User: The target is the bacterial ribonuclease VapC: MNVVLDANFIVAAITPNPFREAAEKMLEFWQNEKTNLHAPELARYEVANALTRSISAGLWGQESLEEFCNEIAFLPITYHPIVGEEARIVEIALSLSRRSAYDAAYLALAESLKAELWTLDGPLYRNAIGCGFNLRLLERS

The starting nanobody is: EVQLVESGGGLVQAGESLRLSCAASGSTSNIFKMGWYRQPPGKQREGVAAIGKYGYLYYAESVKGRFAISKANAKNTVYLQMNSLRPEDTAVYYCKVKKGNDDYWGQGTQVTVSS

Folding the sequences together gives this model.
Amino acid sequence: MNVVLDANFIVAAITPNPFREAAEKMLEFWQNEKTNLHAPELARYEVANALTRSISAGLWGQESLEEFCNEIAFLPITYHPIVGEEARIVEIALSLSRRSAYDAAYLALAESLKAELWTLDGPLYRNAIGCGFNLRLLERS
Amino acid sequence: EVQLVESGGGLVQAGESLRLSCAASGSTSNIFKMGWYRQPPGKQREGVAAIGKYGYLYYAESVKGRFAISKANAKNTVYLQMNSLRPEDTAVYYCKVKKGNDDYWGQGTQVTVSS
């Protein structure tokens, strides 16, 4: 079985936050079920951006960065380039009435792997589920 | 507050084994993940192994097949069995636990593997 992880799920799994125990519970379930974890390469940049914003906002000191990066390395995620997927990504973004394609890259990967996308983004979830995409919203425990 | 007590480090020869332990005490309900990190001399701290409340196991690629993490739930204790030790396993080993939004670290135990 396959699942695709949104960058916000990855951030929730590796940082102190109210969703991290729920994220861990899902990671444990997927390991027990031998589910493969996937993300687009874009996720690396989005995770880095999220950490940059949080540190700049003073949520954590820069000394925490080494720890967060080590937590990411624990996650057995296969990262995928988007080569050959560009047109489908644009089509998905347009079908969701989006002005950018970042969320669509995750949905395109999930579609190609016949996987569900896991996200913490409520607006994305509501929009994409209404358009027939296969995704799940992570809730607090 | 969680307090962590690490033990089991030492000096060993390559090929030998060590077992590290880390006992958590204090407010230990709701610990959902326990693990080990190491900091080799002159290098960044890196993850070694972790075990989750519901059985999640992760190992760094460099230790798979040689190291085994386990826990004794009744004692809130995590163990790291380190077999077939190599000089590159030389590091300060740190226990880490996650509870709610808080992370707790041990003070570290030295493991030195000589040729």
């Amino acid at each position: 079985m396959n699942v695709v992880l949104d960058a916000n799920f990855i951030v929730a799994a590796i940082t102190p936050n109210p969703f991290r125990e729920a994220a861990e519970k899902m990671l444990e379930f997927w390991q027990n079920e031998k589910t493969n974890l996937h993300a687009p390469e874009l996720a690396r940049y989005e995770v880095a951006n999220a950490l940059t914003r949080s540190i700049s906002a003073g949520l954590w000191g820069q000394e925490s960065l080494e720890e967060f990066c080590n937590e990411i390395a624990f996650l057995p995620i296969t990262y995928h380039p988007i080569v050959g997927e560009e047109a489908r990504i644009v089509e998905i973004a347009l079908s969701l009435s989006r002005r950018s394609a970042y969320d669509a890259a995750y949905l395109a990967l999930a579609e190609s792997l016949k996987a569900e996308l896991w996200t913490l983004d409520g607006p994305l979830y509501r929009n994409a589920i209404g358009c027939g995409f296969n995704l799940r919203l992570l809730e607090r425990s | 507050e969680v307090q962590l007590v690490e033990s089991g480090g030492g000096l060993v020869q390559a090929g030998e084994s060590l077992r590290l332990s880390c006992a958590a005490s204090g407010s230990t309900s709701n610990i959902f993940k326990m693990g080990w990190y190491r900091q080799p001399p002159g290098k960044q701290r890196e993850g070694v192994a972790a075990i989750g409340k519901y059985g999640y196991l992760y190992y760094a690629e460099s230790v798979k097949g040689r190291f085994a993490i386990s826990k004794a739930n009744a004692k809130n204790t995590v163990y790291l069995q380190m077999n077939s030790l190599r000089p590159e396993d030389t590091a300060v080993y740190y226990c880490k636990v996650k509870k709610g939004n808080d992370d707790y670290w041990g003070q570290g135990t030295q493991v030195t593997v000589s040729s």

Where do they meet?

Advisor: On a largely helical, acidic surface. Numbering each chain sequentially, the binder's CDR1 and CDR2 meet target Arg20 through Gln31, plus Phe74, while its framework and CDR3 approach target Glu66 through Glu71. All structures and binding effects here, however believable, are predictions rather than measurements. Each mutant is compared with the parent sequence, the best design so far.

User: Could p.Phe32His strengthen binding?

Advisor: No, predicted binding falls sharply. Phe32 rests against target Arg20, Glu21 and Glu24, whereas the mutant has no reliable pose. A smaller, more polar ring may cover those side chains poorly.

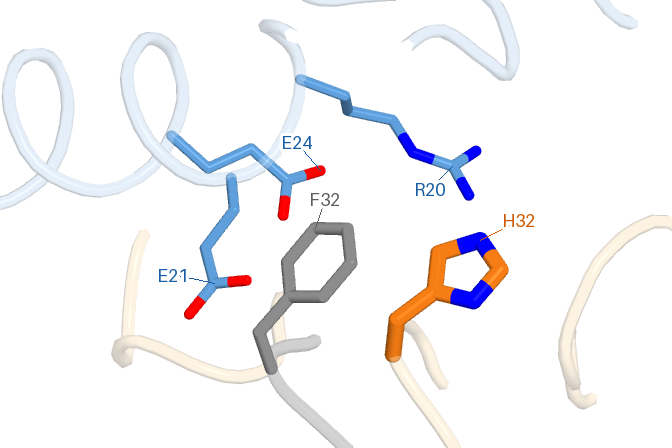
Binder p.Phe32His near Arg20, Glu21 and Glu24, with the old side chain gray, the new orange and target residues blue. In every panel, a dashed line is a polar contact in that particular model; the text follows the consensus of the predictions, so the two can differ.

User: Where does p.Leu57Tyr with p.Tyr58Val stand?

Advisor: Far behind the parent sequence, by prediction. Leu57's backbone hydrogen-bonds to target Gln31, and Tyr58 lies against target Phe74. The mutant cannot be placed confidently, and either edit could be responsible.

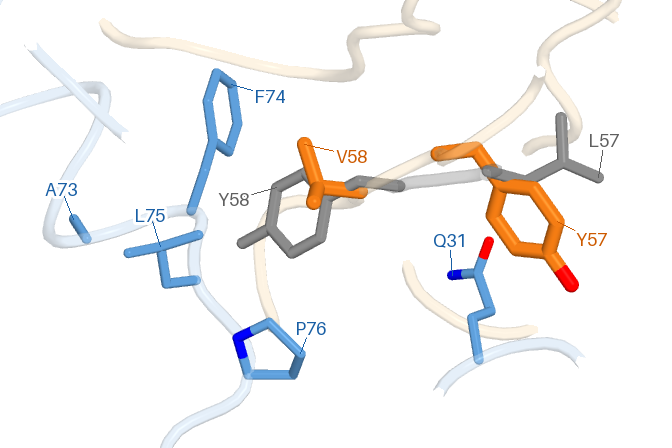
Binder p.Leu57Tyr and p.Tyr58Val near target Gln31 and Phe74.

User: How would a binder carrying p.Phe32Tyr and p.Gly55Phe fare?

Advisor: It is predicted to fare much worse, with no dependable pose. Phe32's contact surface gains a hydroxyl, and Gly55, which grazes target Glu28 and Gln31, gains a ring. Either might crowd the interface.

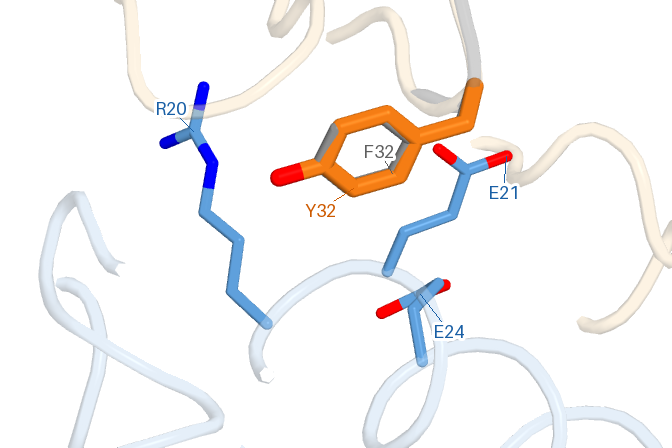
Binder p.Phe32Tyr, overlaid on the earlier pose, near target Arg20, Glu21 and Glu24.

User: Assess whether p.Tyr56Phe with p.Asp102Ser damages binding.

Advisor: It does; predicted binding suffers. Tyr56 touches target Glu24, Leu27, Glu28 and Gln31, but Phe56 keeps only the last two. Ser102, unlike the aspartate, forms a backbone hydrogen bond with target Arg20. The missing hydroxyl may matter, though the edits are not separated.

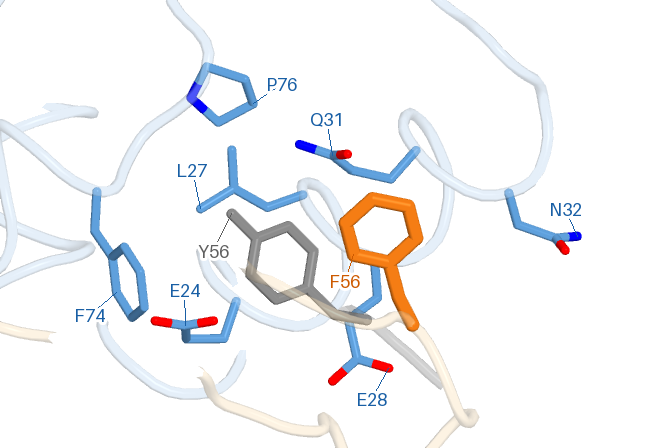
Binder p.Tyr56Phe near target Glu24, Leu27, Glu28 and Gln31.

User: Could p.Lys98Glu boost binding?

Advisor: Yes, it is expected to, and this mutant becomes the parent sequence. Lys98 puts a positive charge beside target Arg20, whereas Glu98 forms a salt bridge with it. That apparently outweighs Glu98's closeness to target Glu67 and Glu71, and binder Gly100's lost backbone bond to Arg20.

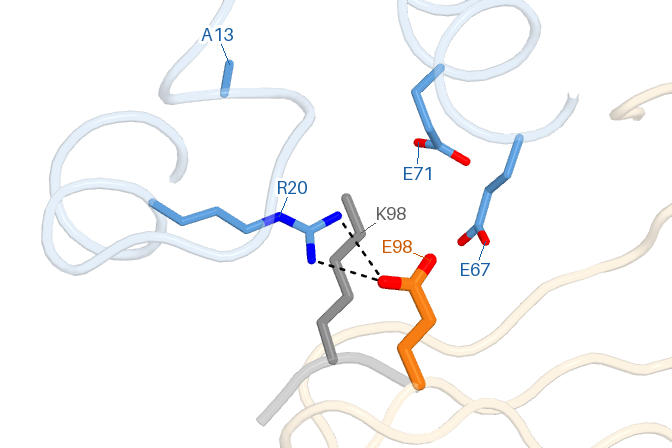
Binder p.Lys98Glu near target Arg20, Glu67 and Glu71.

User: Where does p.Tyr56His stand?

Advisor: Far behind, in the predictions, and without a trustworthy pose. Histidine may be too short to span target Glu24 to Gln31 as tyrosine does.

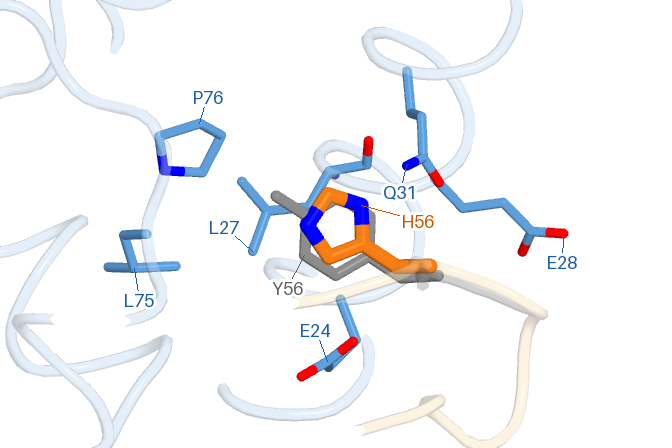
Binder p.Tyr56His near target Glu24, Leu27, Glu28 and Gln31.

User: How would the binder fare with p.Lys53Tyr?

Advisor: Much worse, as modelled. Lys53 makes a salt bridge with target Glu21 and a backbone hydrogen bond with target Glu24. Tyrosine trades that charge for bulk, perhaps explaining why no convincing pose emerges.

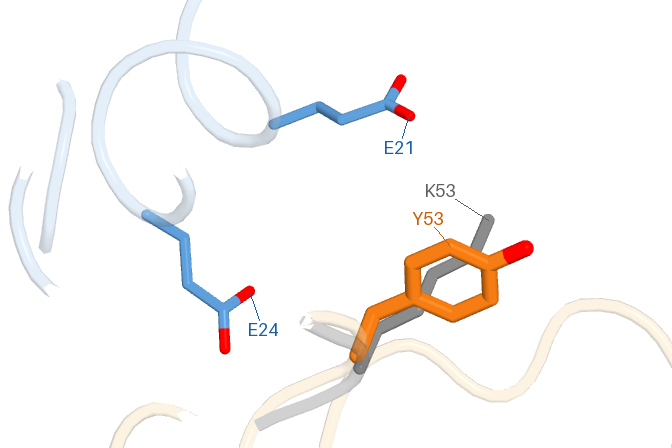
Binder p.Lys53Tyr near target Glu21 and Glu24.

User: Assess whether p.Tyr59Phe with p.Asp103Arg harms binding.

Advisor: It doesn't; predicted binding improves, and both edits enter the parent sequence. Either ring at 59 only brushes target Phe74. Asp103 faces the like charge of target Glu67, whereas Arg103 lies against it in a salt bridge, despite target Arg20 nearby. Binder Lys96 also gains a bridge to target Glu71. The charge reversal looks helpful, but this pair alone cannot establish that.

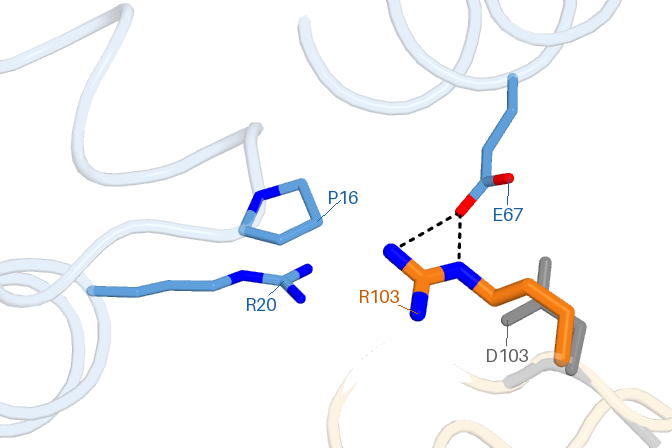
Binder p.Asp103Arg near target Arg20 and Glu67.

User: Could p.Tyr56Lys improve binding?

Advisor: No, it is predicted to weaken binding greatly. Lys56 still touches target Leu27, Glu28 and Gln31, but loses Glu24 and forms no salt bridge. Positive charge alone seems insufficient here.

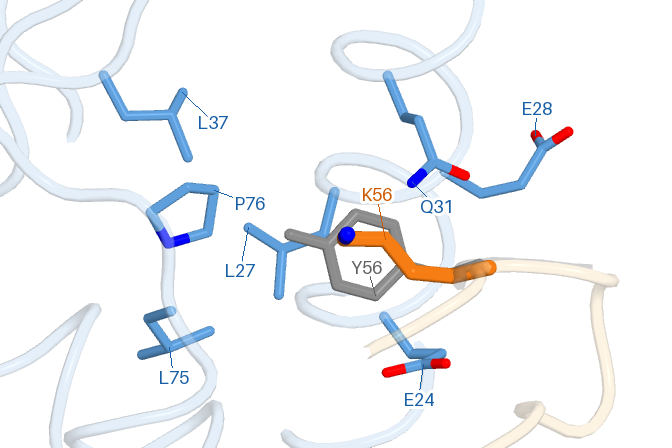
Binder p.Tyr56Lys near target Glu24, Leu27, Glu28 and Gln31.

User: Where does p.Lys53Leu stand?

Advisor: Behind the parent sequence, as modelled. Leu53 touches target Glu21 and bonds to target Glu24 through the backbone, but the Glu21 salt bridge is gone. Together with the tyrosine result, this suggests the charge matters.

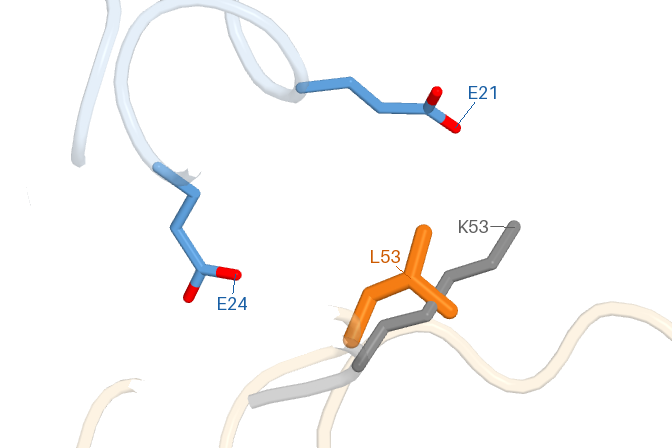
Binder p.Lys53Leu near target Glu21 and Glu24.

User: How would the binder fare with p.Glu98Gly?

Advisor: It is expected to do far worse. Glycine gives up the bridge to target Arg20 and makes no lasting contact. Pairing with Arg20 seems worth more than escaping the neighbouring target glutamates, though a floppier loop could also contribute.

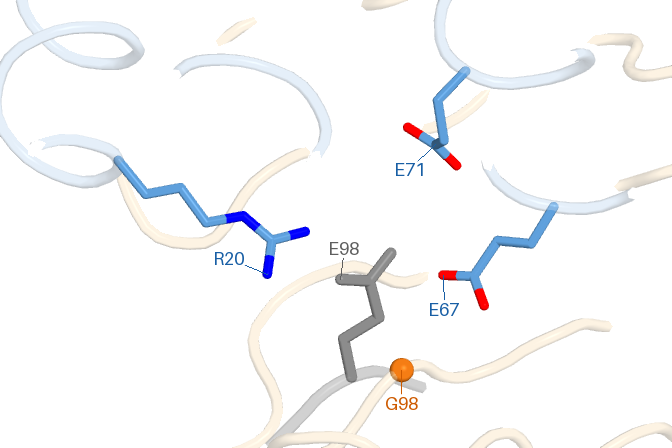
Binder p.Glu98Gly near target Arg20, Glu67 and Glu71.

User: Assess whether p.Phe59Tyr damages binding.

Advisor: It doesn't; predicted binding stays about level, and the parent sequence keeps Phe59. Both rings just skim target Phe74, although binder Lys96 loses its bridge to target Glu71. This reversal points to Arg103 as the source of the earlier pair's gain.

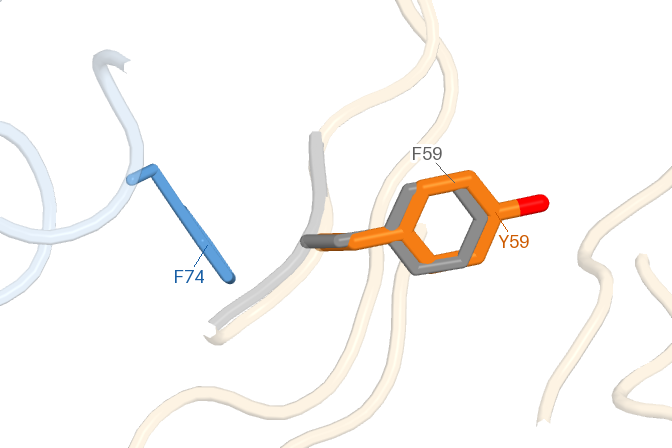
Binder p.Phe59Tyr near target Phe74.

User: Could p.Lys33Tyr enhance binding?

Advisor: No, a large drop is predicted. Lys33 forms a salt bridge with target Glu71, despite sitting near target Arg20. Tyr33 only grazes those two and target Phe74, apparently a poor exchange for the bridge.

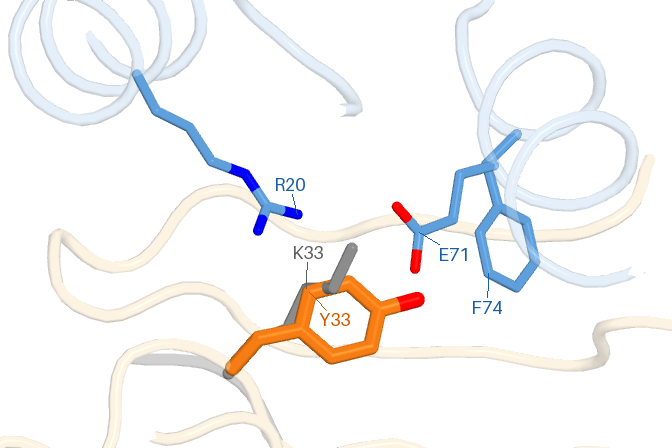
Binder p.Lys33Tyr near target Arg20, Glu71 and Phe74.

User: Where does p.Ala50Pro with p.Tyr54Asn stand?

Advisor: Far behind, by prediction, with its placement uncertain. Ala50 scarcely reaches target Phe74, while Tyr54 hydrogen-bonds to target Glu21 and rests against it and Lys25. Proline could distort the binder's strand, or asparagine could fall short; the pair cannot distinguish these.

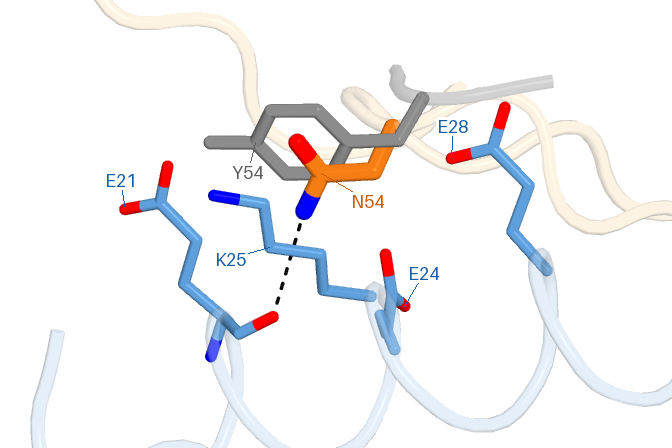
Binder p.Tyr54Asn near target Glu21, Glu24, Lys25 and Glu28.

User: How would the binder fare with p.Tyr58Leu?

Advisor: Much worse, according to the predictions. Tyr58 both hydrogen-bonds to target Glu24 and packs against target Phe74. Leucine keeps only the packing, suggesting that a greasy side chain is not enough.

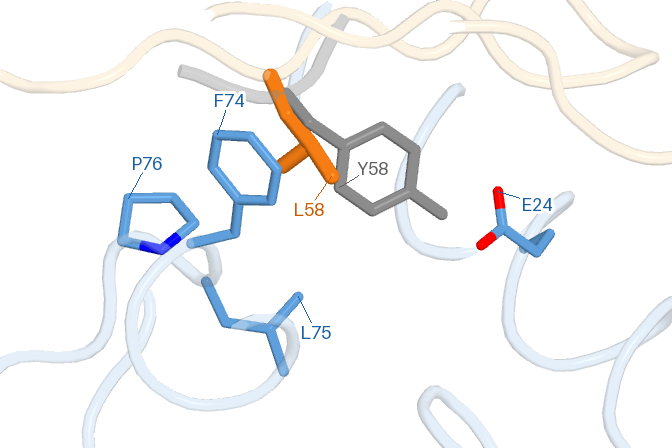
Binder p.Tyr58Leu near target Glu24 and Phe74.

User: Assess whether p.Tyr58Val with p.Arg103Tyr hurts binding.

Advisor: It does; predicted binding suffers badly. Val58 touches target Phe74 without the Glu24 hydrogen bond, and Tyr103 touches target Glu67 without the salt bridge. Either loss could contribute.

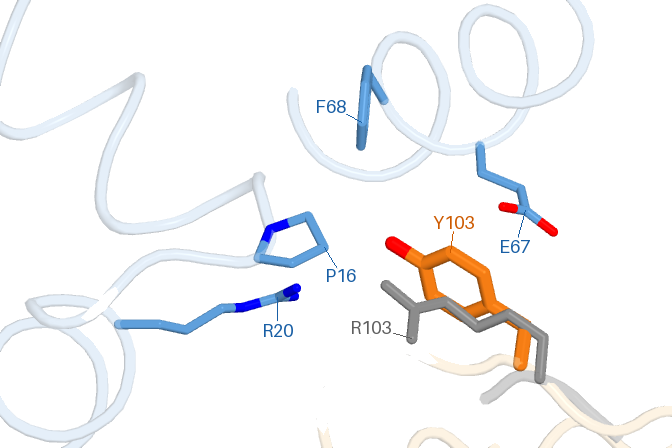
Binder p.Arg103Tyr near target Arg20 and Glu67.

User: Could p.Tyr58His boost binding?

Advisor: No, it is predicted to reduce binding, though less than leucine does. His58 keeps both the bond to target Glu24 and the packing on Phe74, so the contacts don't explain the drop. Its smaller ring may fit less snugly.

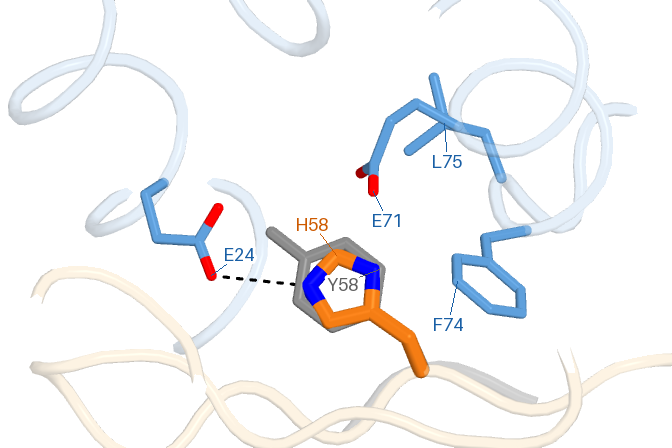
Binder p.Tyr58His near target Glu24 and Phe74.

User: Where does p.Tyr56Arg stand?

Advisor: Ahead in the predictions, so it becomes the parent sequence. Arg56 gives up tyrosine's contact with target Gln31, but keeps Leu27 and Glu28 and forms a salt bridge with Glu24. Reaching Glu24 with a hydrogen-bonding tip may be what sets arginine and tyrosine apart from phenylalanine, histidine and lysine.

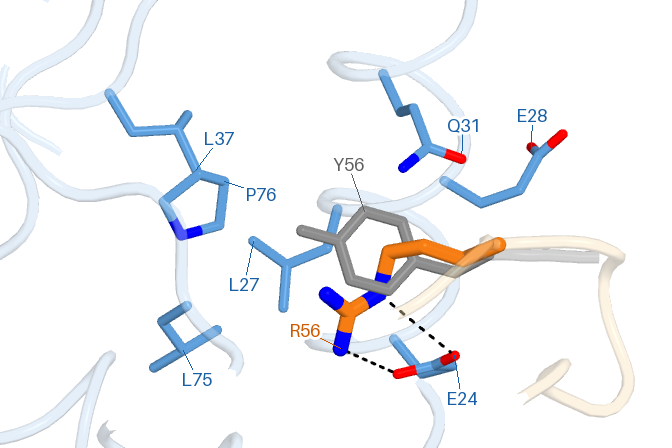
Binder p.Tyr56Arg near target Glu24, Leu27, Glu28 and Gln31.

User: Which design is best overall?

Advisor: The one carrying p.Tyr56Arg, p.Tyr59Phe, p.Lys98Glu and p.Asp103Arg, with a confidently modelled interface and far better predicted binding than the start: EVQLVESGGGLVQAGESLRLSCAASGSTSNIFKMGWYRQPPGKQREGVAAIGKYGRLYFAESVKGRFAISKANAKNTVYLQMNSLRPEDTAVYYCKVEKGNDRYWGQGTQVTVSS

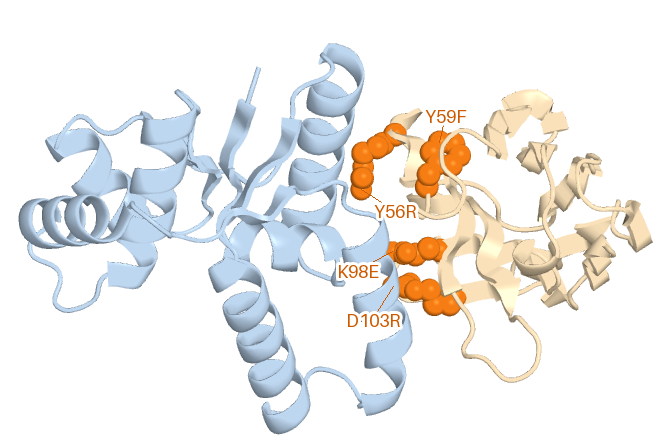
The final complex, with the target pale blue, the binder pale orange and changed side chains as orange spheres.

User: What does this target want from a binder?

Advisor: The predictions favor charges matched to individual partners. Binder Lys33, Lys53, Arg56 and Arg103 pair with target Glu71, Glu21, Glu24 and Glu67 respectively, while binder Glu98 pairs with target Arg20. Binder Arg45 and Lys96, never edited, also bridge to target Glu66 and Glu67.

They also favor large rings: binder Phe32 over target Arg20, Glu21 and Glu24, binder Tyr58 linking target Glu24 and Phe74, and possibly binder Tyr54, changed only in a pair. Position 59 accepts phenylalanine or tyrosine.

They disfavor neutral replacements for the salt bridges, lysine at 98, aspartate at 103, histidine at 32, 56 or 58, and aliphatic side chains at 58. Even on this acidic surface, positive charge seems to need the right geometry: position 56 favors arginine but not lysine.